Student: What surface does this nanobody cover on its target, a DUF3231 family protein from Bacillaceae?

Target: MTSTHIPITSSELANIWNSYQEKSMMMRMLEHFIEHADEEEKQLLLMHYNSAAKTVEVIKSIFQQEGAVIPIGFTESDIHKGVSKLYDYMFNIMYLHMMTKVEMSLYSLFAGMSYRKDILELFIELTAQSQEINKQCTQFLLEKGVLSRPPFVSMPKEVHFIENTAL

Starting nanobody: QVQLQESGGGLVQAGGSLRLSCAASGSDVSKYSMGWYRQAPGKEREFVAGILKTGIPAYADSVKGRFTISRDNDTVYLQMNSLKPEDTAVYYCAAERSFLSVSDDDYYYWGQGTQVTVSS

Backbone model:
């Protein structure tokens, strides 16, 4: 055993395992979206696809450095190319946007579960990546005039302690 | 501020090897991930290989098994073996504050590039 290597913990291994599966699956979805996208949408989707591809390669390298088998995930053999367009641009970008909401929470939790510097740094970067993708999707939907938000509500005019009977 | 200088490009026959170097200077280069990108005429710049500030390497599918990235303090190397005509491009070194960022304009320092030409 080398004195410079810190063993990976069970939670850290599980977290990169799950991140590999999720990112490799996301790449398959993006491949279909990109195949049918117009140039404006395609440019945004390719940026996210390339970033996901780099993420998958980083995670694979970590597994290999640990002498661990790379998890079963999804490859280009798991998608059928040349099929009819299944979704329009609004669905594609909103799907990606929605997934980043989940990812922002998940990767920040994984960072908080990390005790090895390389694992901690990975999940810090993935949290930031998810935030960046979210912002780009928001901007794209705004420019297309299709960003939807929850309804506005009236502001409270008083503050009260909740009554014991209100639950 | 980080300044980057590439070297080691040139002309090589298919199946040959080249070793690119990127010398980095500036404030605290150790805080950056380093990467190699390439741009062929009429094509967009594409990721080739990177090495995170933590030492983790990553490779594009098109170069896996043929290219090896390594880092020695302020210098990053790209060993390119089994070169193909499709590898012909200008190769750029980059220092990246966030290797996994989707945006390359706000977080990158770039070298001037070195030409790699692979003849058949």
């Amino acid at each position: 055993m080398t004195s410079t290597h810190i063993p990976i913990t069970s939670s850290e291994l599980a977290n990169i395992w799950n991140s590999y599966q999720e990112k490799s699956m996301m790449m398959r979805m993006l491949e279909h979206f990109i195949e049918h996208a117009d140039e404006e949408e395609k440019q945004l989707l390719l940026m996210h696809y390339n970033s996901a591809a780099k993420t998958v390669e980083v995670i694979k390298s970590i597994f290999q450095q640990e002498g661990a088998v790379i998890p079963i995930g999804f490859t280009e053999s798991d998608i059928h190319k040349g099929v009819s367009k299944l979704y329009d641009y609004m669905f594609n970008i909103m799907y990606l946007h929605m997934m980043t909401k989940v990812e922002m929470s998940l990767y920040s939790l994984f960072a908080g579960m990390s005790y090895r510097k390389d694992i901690l740094e990975l999940f810090i970067e993935l949290t930031a990546q998810s935030q960046e993708i979210n912002k780009q999707c928001t901007q794209f939907l705004l420019e297309k005039g299709v960003l939807s938000r929850p309804p506005f509500v009236s502001m409270p005019k008083e503050v009260h302690f909740i009554e014991n009977t209100a639950l | 501020q980080v300044q980057l200088q590439e070297s080691g490009g040139g002309l090589v026959q298919a199946g040959g090897s080249l070793r690119l170097s990127c010398a980095a200077s500036g404030s605290d280069v150790s805080k950056y991930s380093m990467g190699w990108y390439r741009q062929a005429p009429g094509k967009e710049r594409e990721f080739v290989a990177g090495i995170l500030k933590t030492g983790i390497p990553a490779y594009a599918d098109s170069v896996k098994g043929r290219f090896t990235i390594s880092r020695d303090n302020d210098t990053v190397y790209l060993q390119m073996n089994s070169l193909k005509p499709e590898d012909t491009a200008v190769y750029y070194c980059a220092a990246e504050r966030s290797f996994l960022s989707v945006s390359d304009d706000d977080y990158y320092y770039w070298g001037q590039g070195t030409q790699v030409t692979v003849s058949s």

Tutor: A helical face where charged residues surround hydrophobic ones. Numbering sequentially along each chain, the binder's CDR2 loop lies over target Val58 and Ile62, while CDR3 reaches from target Lys54 across Glu125 to Glu132 and Ile133. Every structure and binding effect here comes from computation, not experiment.

Student: Were the binder to carry Pro57Tyr, Ser98Gly, Leu100Ser and Ser103His, how would it fare against the starting baseline?

Tutor: Likely far worse. Binder Leu100 rests against target Lys54, Glu125 and Leu126, and serine would offer much less nonpolar surface. That may contribute, but the variant has no reliable placement, and this round cannot separate the replacements.

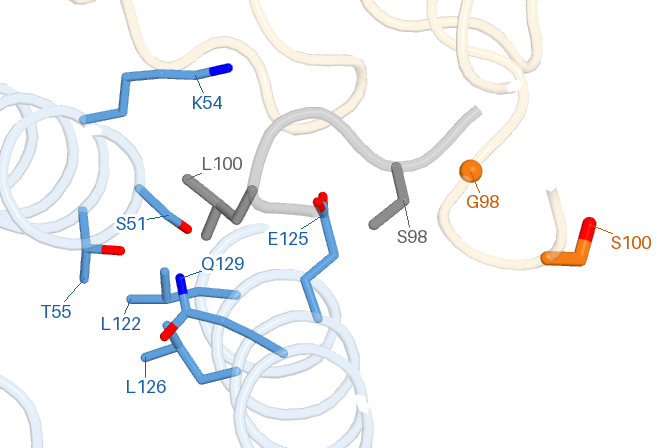
Leu100Ser and Ser98Gly are overlaid on the baseline pose, old side chains gray and new ones orange, with target residues including Lys54, Glu125 and Leu126 in blue. Dashes in these pictures mark polar contacts in a single prediction; the text follows the consensus of the predictions, so the two can differ.

Student: What is your verdict on Gly55Arg, Ile56His, Phe99Trp and Tyr108Phe: help, hindrance or neither?

Tutor: A large predicted hindrance. Binder Ile56 and Phe99 both lean on target Val58. Polar histidine or bulkier tryptophan might fit poorly there, though no dependable pose emerges to show it.

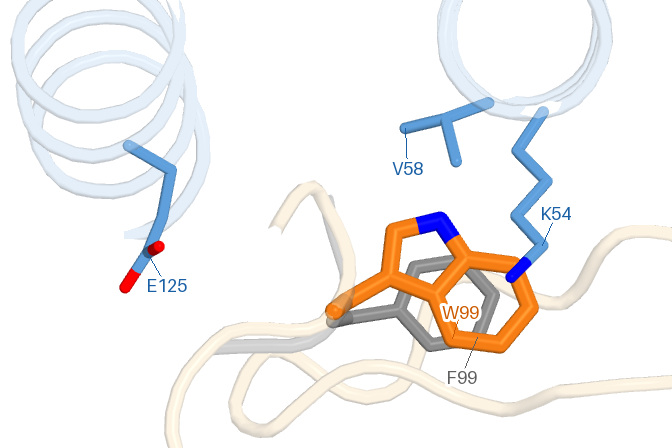
Phe99Trp is shown with target Lys54, Val58 and Glu125.

Student: Is binding diminished in the Val102Thr variant?

Tutor: Yes, predicted binding falls. Binder Val102 nestles against target His48, Ser51, Glu132 and Ile133. Threonine has a similar shape but trades a methyl for a hydroxyl, so this spot seems to prefer a nonpolar group. The new contacts are uncertain.

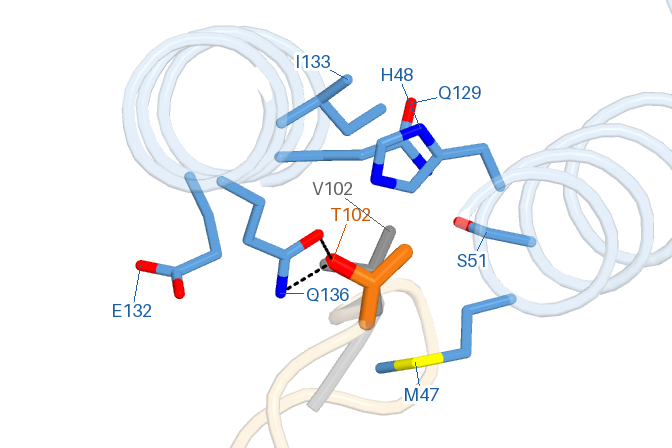
Val102Thr is shown with target Ser51, Glu132 and Ile133.

Student: Does Ser98Ile reduce affinity?

Tutor: No, predicted affinity increases, and this becomes the baseline. Serine only grazes target Glu125, whereas isoleucine packs against it, plausibly using the nonpolar stem that even a charged glutamate has. Contacts also appear elsewhere: binder Ile56, Ala58 and Leu100 meet target Asp118, Val58 and Thr55, respectively.

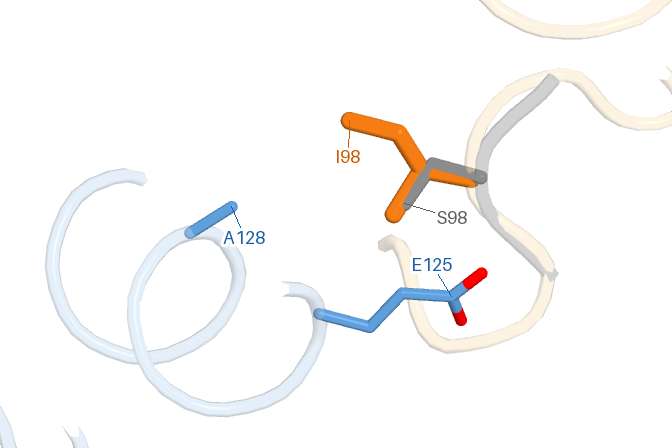
Ser98Ile is shown with target Glu125 and Ala128.

Student: Is Ile56Asn likely to make the binder stickier?

Tutor: No, likely far less sticky. In CDR2, Ile56 sits against target Ile62 and Asp118, and with asparagine the binder finds no convincing position. The amide probably substitutes poorly for a side chain that branches near the backbone and presents methyl groups.

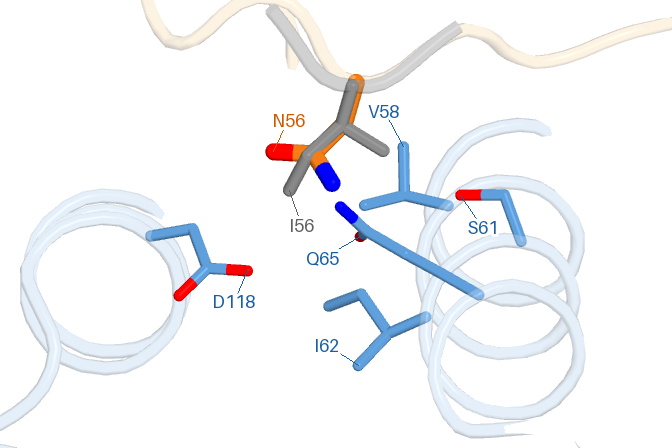
Ile56Asn is shown with target Val58, Ile62 and Asp118.

Student: Is binding gained or reduced with Ser101Thr?

Tutor: Reduced, in the prediction. Binder Ser101 hydrogen-bonds to target Glu132. Threonine loses that bond and merely brushes target Ser51, and the backbone bond from binder Val102 to Glu132 goes too. Since the hydroxyl remains, the added methyl may be shifting this stretch of CDR3.

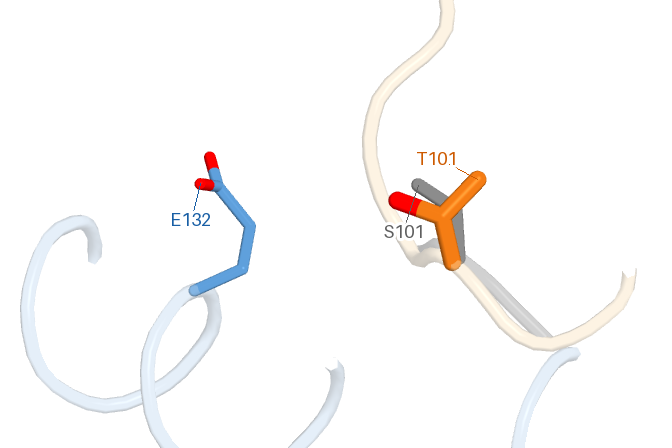
Ser101Thr is shown with target Glu132.

Student: How would a binder with Leu52Tyr, Phe99His, Leu100Arg and Tyr108Arg fare against the baseline?

Tutor: Likely far worse. Binder Leu52, Phe99 and Leu100 provide hydrophobic packing, and Tyr108 hydrogen-bonds to target Lys54. Both arginines would bring positive charge near that lysine, which could repel them, but the variant's arrangement is unresolved.

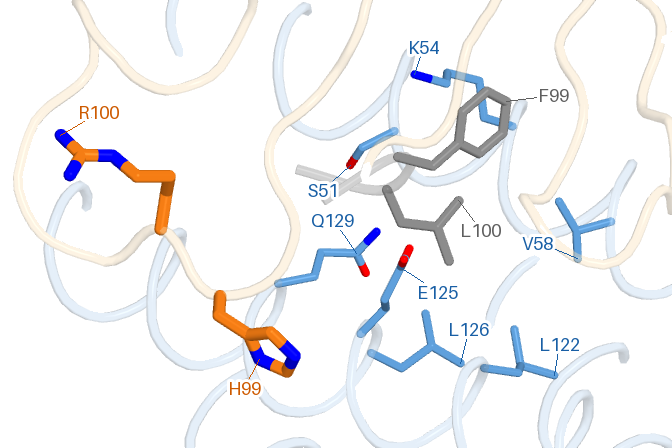
Leu100Arg and Phe99His are overlaid on the baseline pose near target Lys54, Val58 and Glu125.

Student: Is Ser33Lys a help, a hindrance or neither?

Tutor: A major hindrance, as modelled. Ser33, in CDR1, has no stable contact with the target, and the lysine variant has no trustworthy pose, so contacts do not explain this. A long, charged side chain might disturb the neighboring loops.

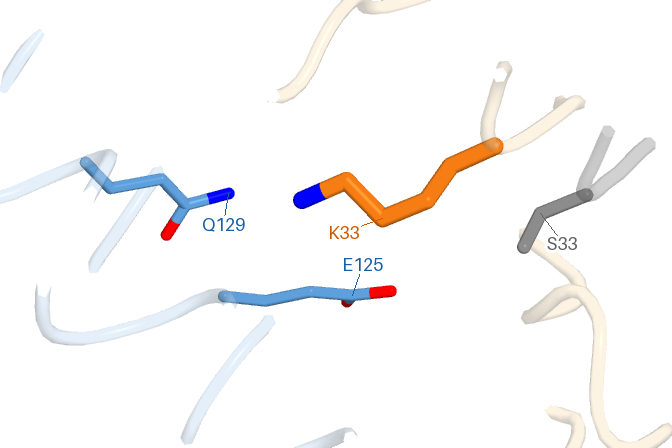
Ser33Lys is shown with target Glu125 and Gln129.

Student: Is binding diminished with Leu52Asn, Ile56Asp, Pro57Trp and Ser103Leu?

Tutor: Yes, it is predicted to fall sharply. Binder Leu52 covers target Val58, and Ile56 meets target Ile62 and Asp118. Making both polar could spoil that packing and set one aspartate beside another, although without a clear pose this remains inference.

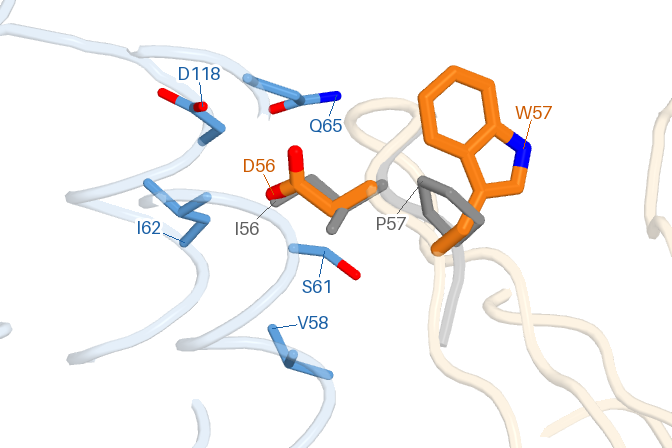
Ile56Asp and Pro57Trp are overlaid on the baseline pose near target Ser61, Ile62 and Asp118.

Student: Do Ala58Ile, Glu96His and Leu100Ile reduce affinity?

Tutor: Yes, computed affinity drops steeply. Binder Ala58 fits against target Glu57 and Val58, where isoleucine could crowd. Histidine would give up Glu96's salt bridge to target Lys54, and Leu100Ile moves a side-chain branch beside target Leu126. The variant cannot be placed reliably, and no single cause is isolated.

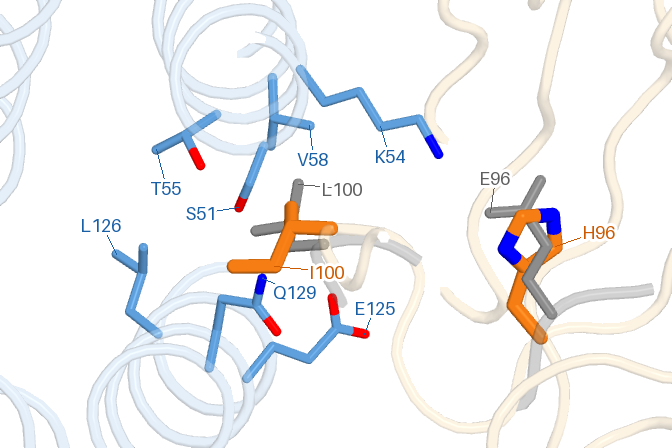
Leu100Ile and Glu96His are shown with target Lys54, Glu125 and Leu126.

Student: Are Pro57Ala, Tyr59Pro, Leu100Ser and Val102Ala likely to make it stickier?

Tutor: No, likely much less sticky. Shrinking binder Leu100 and Val102 would take packing away from target Leu126 and Ile133, while proline at binder position 59 could distort the backbone. No settled pose distinguishes these possibilities.

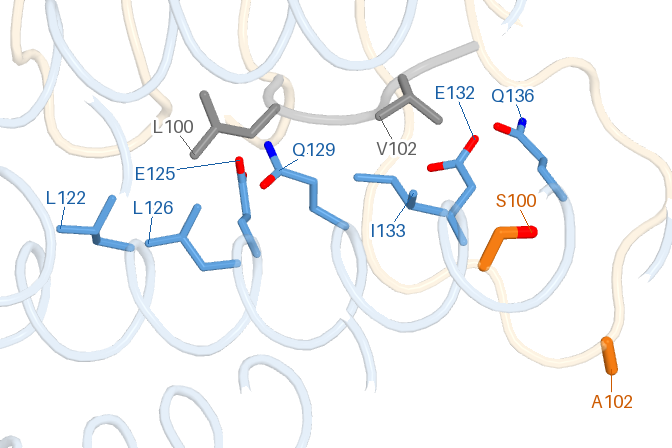
Leu100Ser and Val102Ala are overlaid on the baseline pose near target Leu126, Glu132 and Ile133.

Student: Is binding gained or reduced with Ile56Thr, Pro57Ile, Glu96Leu and Tyr107Thr?

Tutor: Gained, by prediction, and all four replacements enter the baseline. Binder Ile57 keeps proline's backbone hydrogen bond to target Ser61. Yet Thr56 only skims target Ile62 and Asp118, Leu96 loses the salt bridge to target Lys54, and Thr107 drops a faint contact with target Glu132, so the contacts leave the gain unexplained. Threonine shares isoleucine's branching, which may be why it is tolerated here when asparagine alone is not.

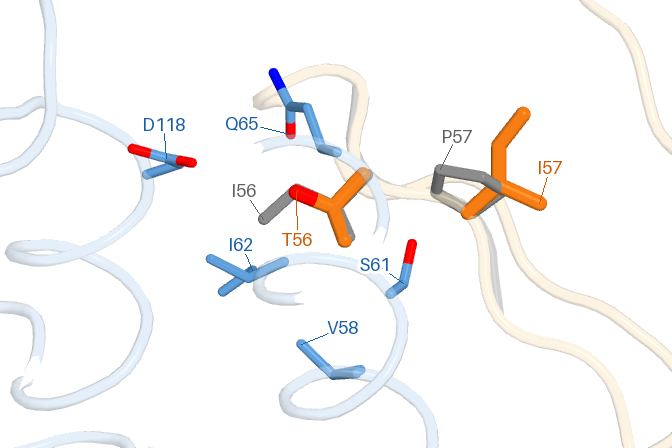
Ile56Thr and Pro57Ile are shown with target Ser61, Ile62 and Asp118.

Student: Were it to carry Leu52Tyr, Leu96Phe, Phe99Ile and Val102Thr, how would it fare?

Tutor: Likely far worse than the baseline. Binder Phe99 would lose the ring that lies against target Lys54 and Val58, and Val102Thr is already unfavorable alone. Both are suspects, but no credible pose shows what the new side chains do.

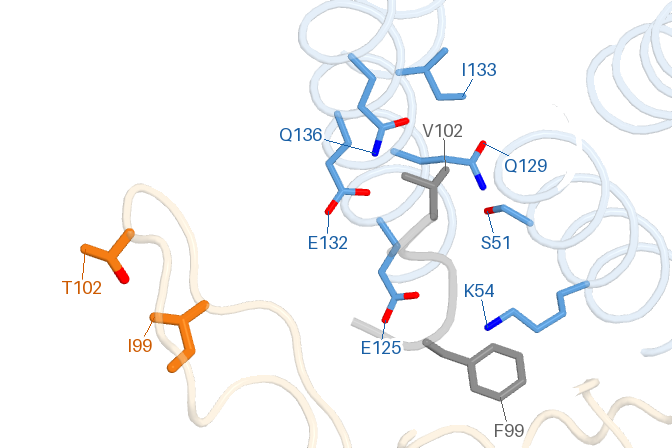
Val102Thr and Phe99Ile are overlaid on the baseline pose near target Lys54, Glu132 and Ile133.

Student: Your verdict on Val29Ile: help, hindrance or neither?

Tutor: Neither, really, in the prediction. This CDR1 position makes no lasting target contact with either side chain, so the extra carbon presumably has little to act on. The baseline keeps valine.

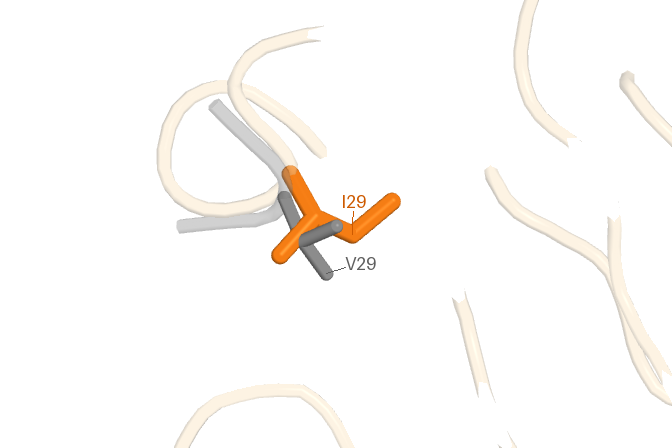
Val29Ile is shown with no target residue close enough to draw.

Student: Is binding diminished with Arg97Asn, Phe99Ile, Leu100Gly and Tyr108Asp?

Tutor: Yes, modelled binding is greatly diminished. Binder Phe99 and Leu100 combine packing with backbone hydrogen bonds to target Glu125, and Tyr108 bonds to target Lys54. Glycine removes a side chain and may loosen the loop that holds those backbone bonds, though the new geometry is uncertain and any of the replacements could contribute.

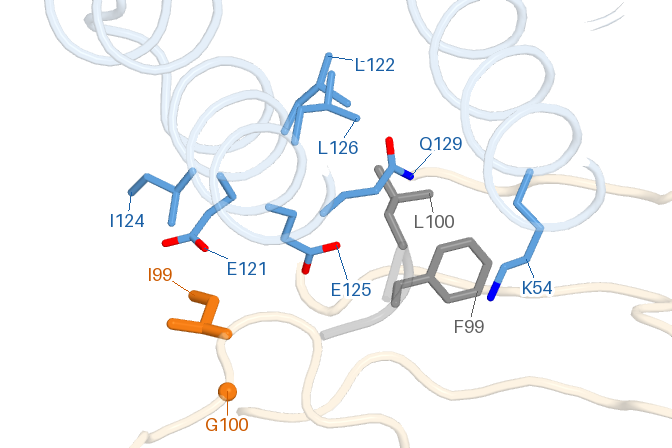
Leu100Gly and Phe99Ile are overlaid on the baseline pose near target Lys54, Glu125 and Leu126.

Student: Does Asp104Ser reduce affinity?

Tutor: No, predicted affinity seems steady. Neither aspartate nor serine engages the target consistently from this CDR3 position, suggesting that its charge matters little. The baseline keeps aspartate.

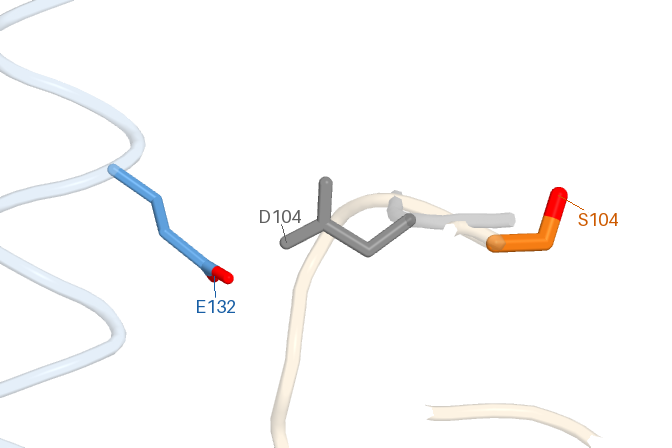
Asp104Ser is shown with target Glu132.

Student: Is Arg97Leu likely to make the binder stickier?

Tutor: No, likely about unchanged, so arginine stays. Both side chains make only glancing contact with target Glu125. Despite the opposite charges, binder Arg97 has no modelled salt bridge to lose.

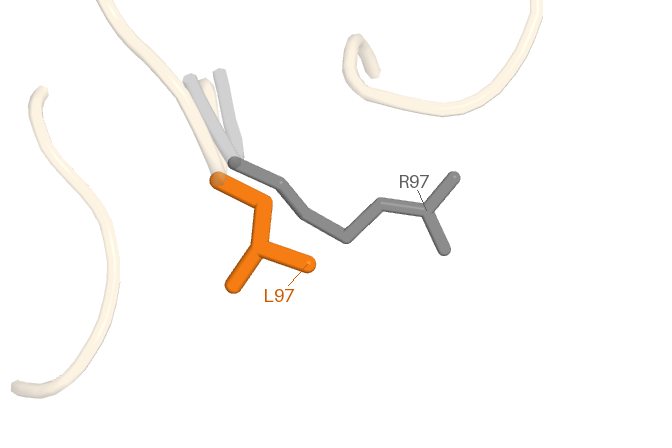
Arg97Leu is shown without any target residue.

Student: Is binding gained or reduced with Ala58Pro, Tyr59Phe and Leu96Ala?

Tutor: A gain is predicted, and all three are kept. Binder Pro58 packs against target Glu57 and Val58 as alanine does, and Phe59, like tyrosine, just brushes Glu57. Ala96 withdraws from target Lys54, while binder Tyr37 gains packing against that lysine. Proline may stiffen CDR2, and alanine may make room around the lysine, but neither effect is isolated.

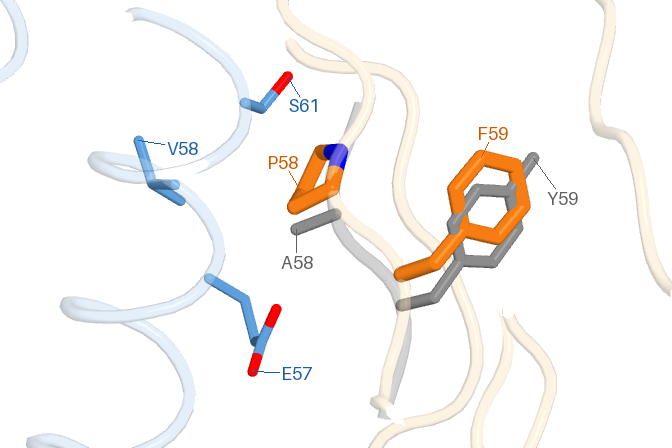
Ala58Pro and Tyr59Phe are shown with target Glu57, Val58 and Ser61.

Student: Which design comes out best overall?

Tutor: This one, which is predicted to bind far better than the start. Relative to that sequence, it carries Ile56Thr, Pro57Ile, Ala58Pro, Tyr59Phe, Glu96Ala, Ser98Ile and Tyr107Thr. Its interface is modelled with confidence and also includes a salt bridge from binder Lys53 to target Glu121.

Final nanobody: QVQLQESGGGLVQAGGSLRLSCAASGSDVSKYSMGWYRQAPGKEREFVAGILKTGTIPFADSVKGRFTISRDNDTVYLQMNSLKPEDTAVYYCAAARIFLSVSDDDTYYWGQGTQVTVSS

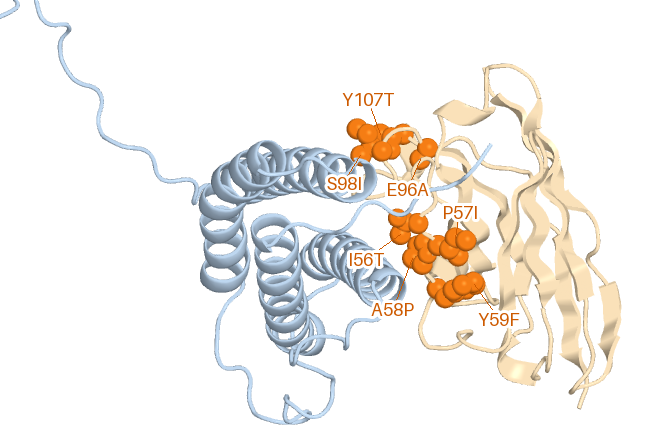
The whole final complex is shown with the target pale blue, the binder pale orange and side chains that differ from the start as orange spheres.

Student: So what does this target want from a binder?

Tutor: The predictions favor a CDR3 that lays nonpolar side chains along the helices while its backbone hydrogen-bonds to target Lys54, Glu125, Gln129 and Glu132. Single replacements support isoleucine at binder position 98 against target Glu125, serine at 101 bonding to target Glu132, and valine at 102 beside target Ile133. Binder Phe99 and Leu100 look central too, although they only ever change alongside other residues.

In CDR2, the favored design has Leu52 and Pro58 over target Val58, a branched side chain at binder position 56, and a backbone bond from 57 to target Ser61. Binder Tyr37, Phe47 and Tyr108 surround target Lys54, whose salt bridge to binder position 96 appears dispensable.

The predictions argue against giving the binder lysine at 33, asparagine at 56, or threonine at 101 or 102, and against combinations that replace Leu52, Phe99 or Leu100.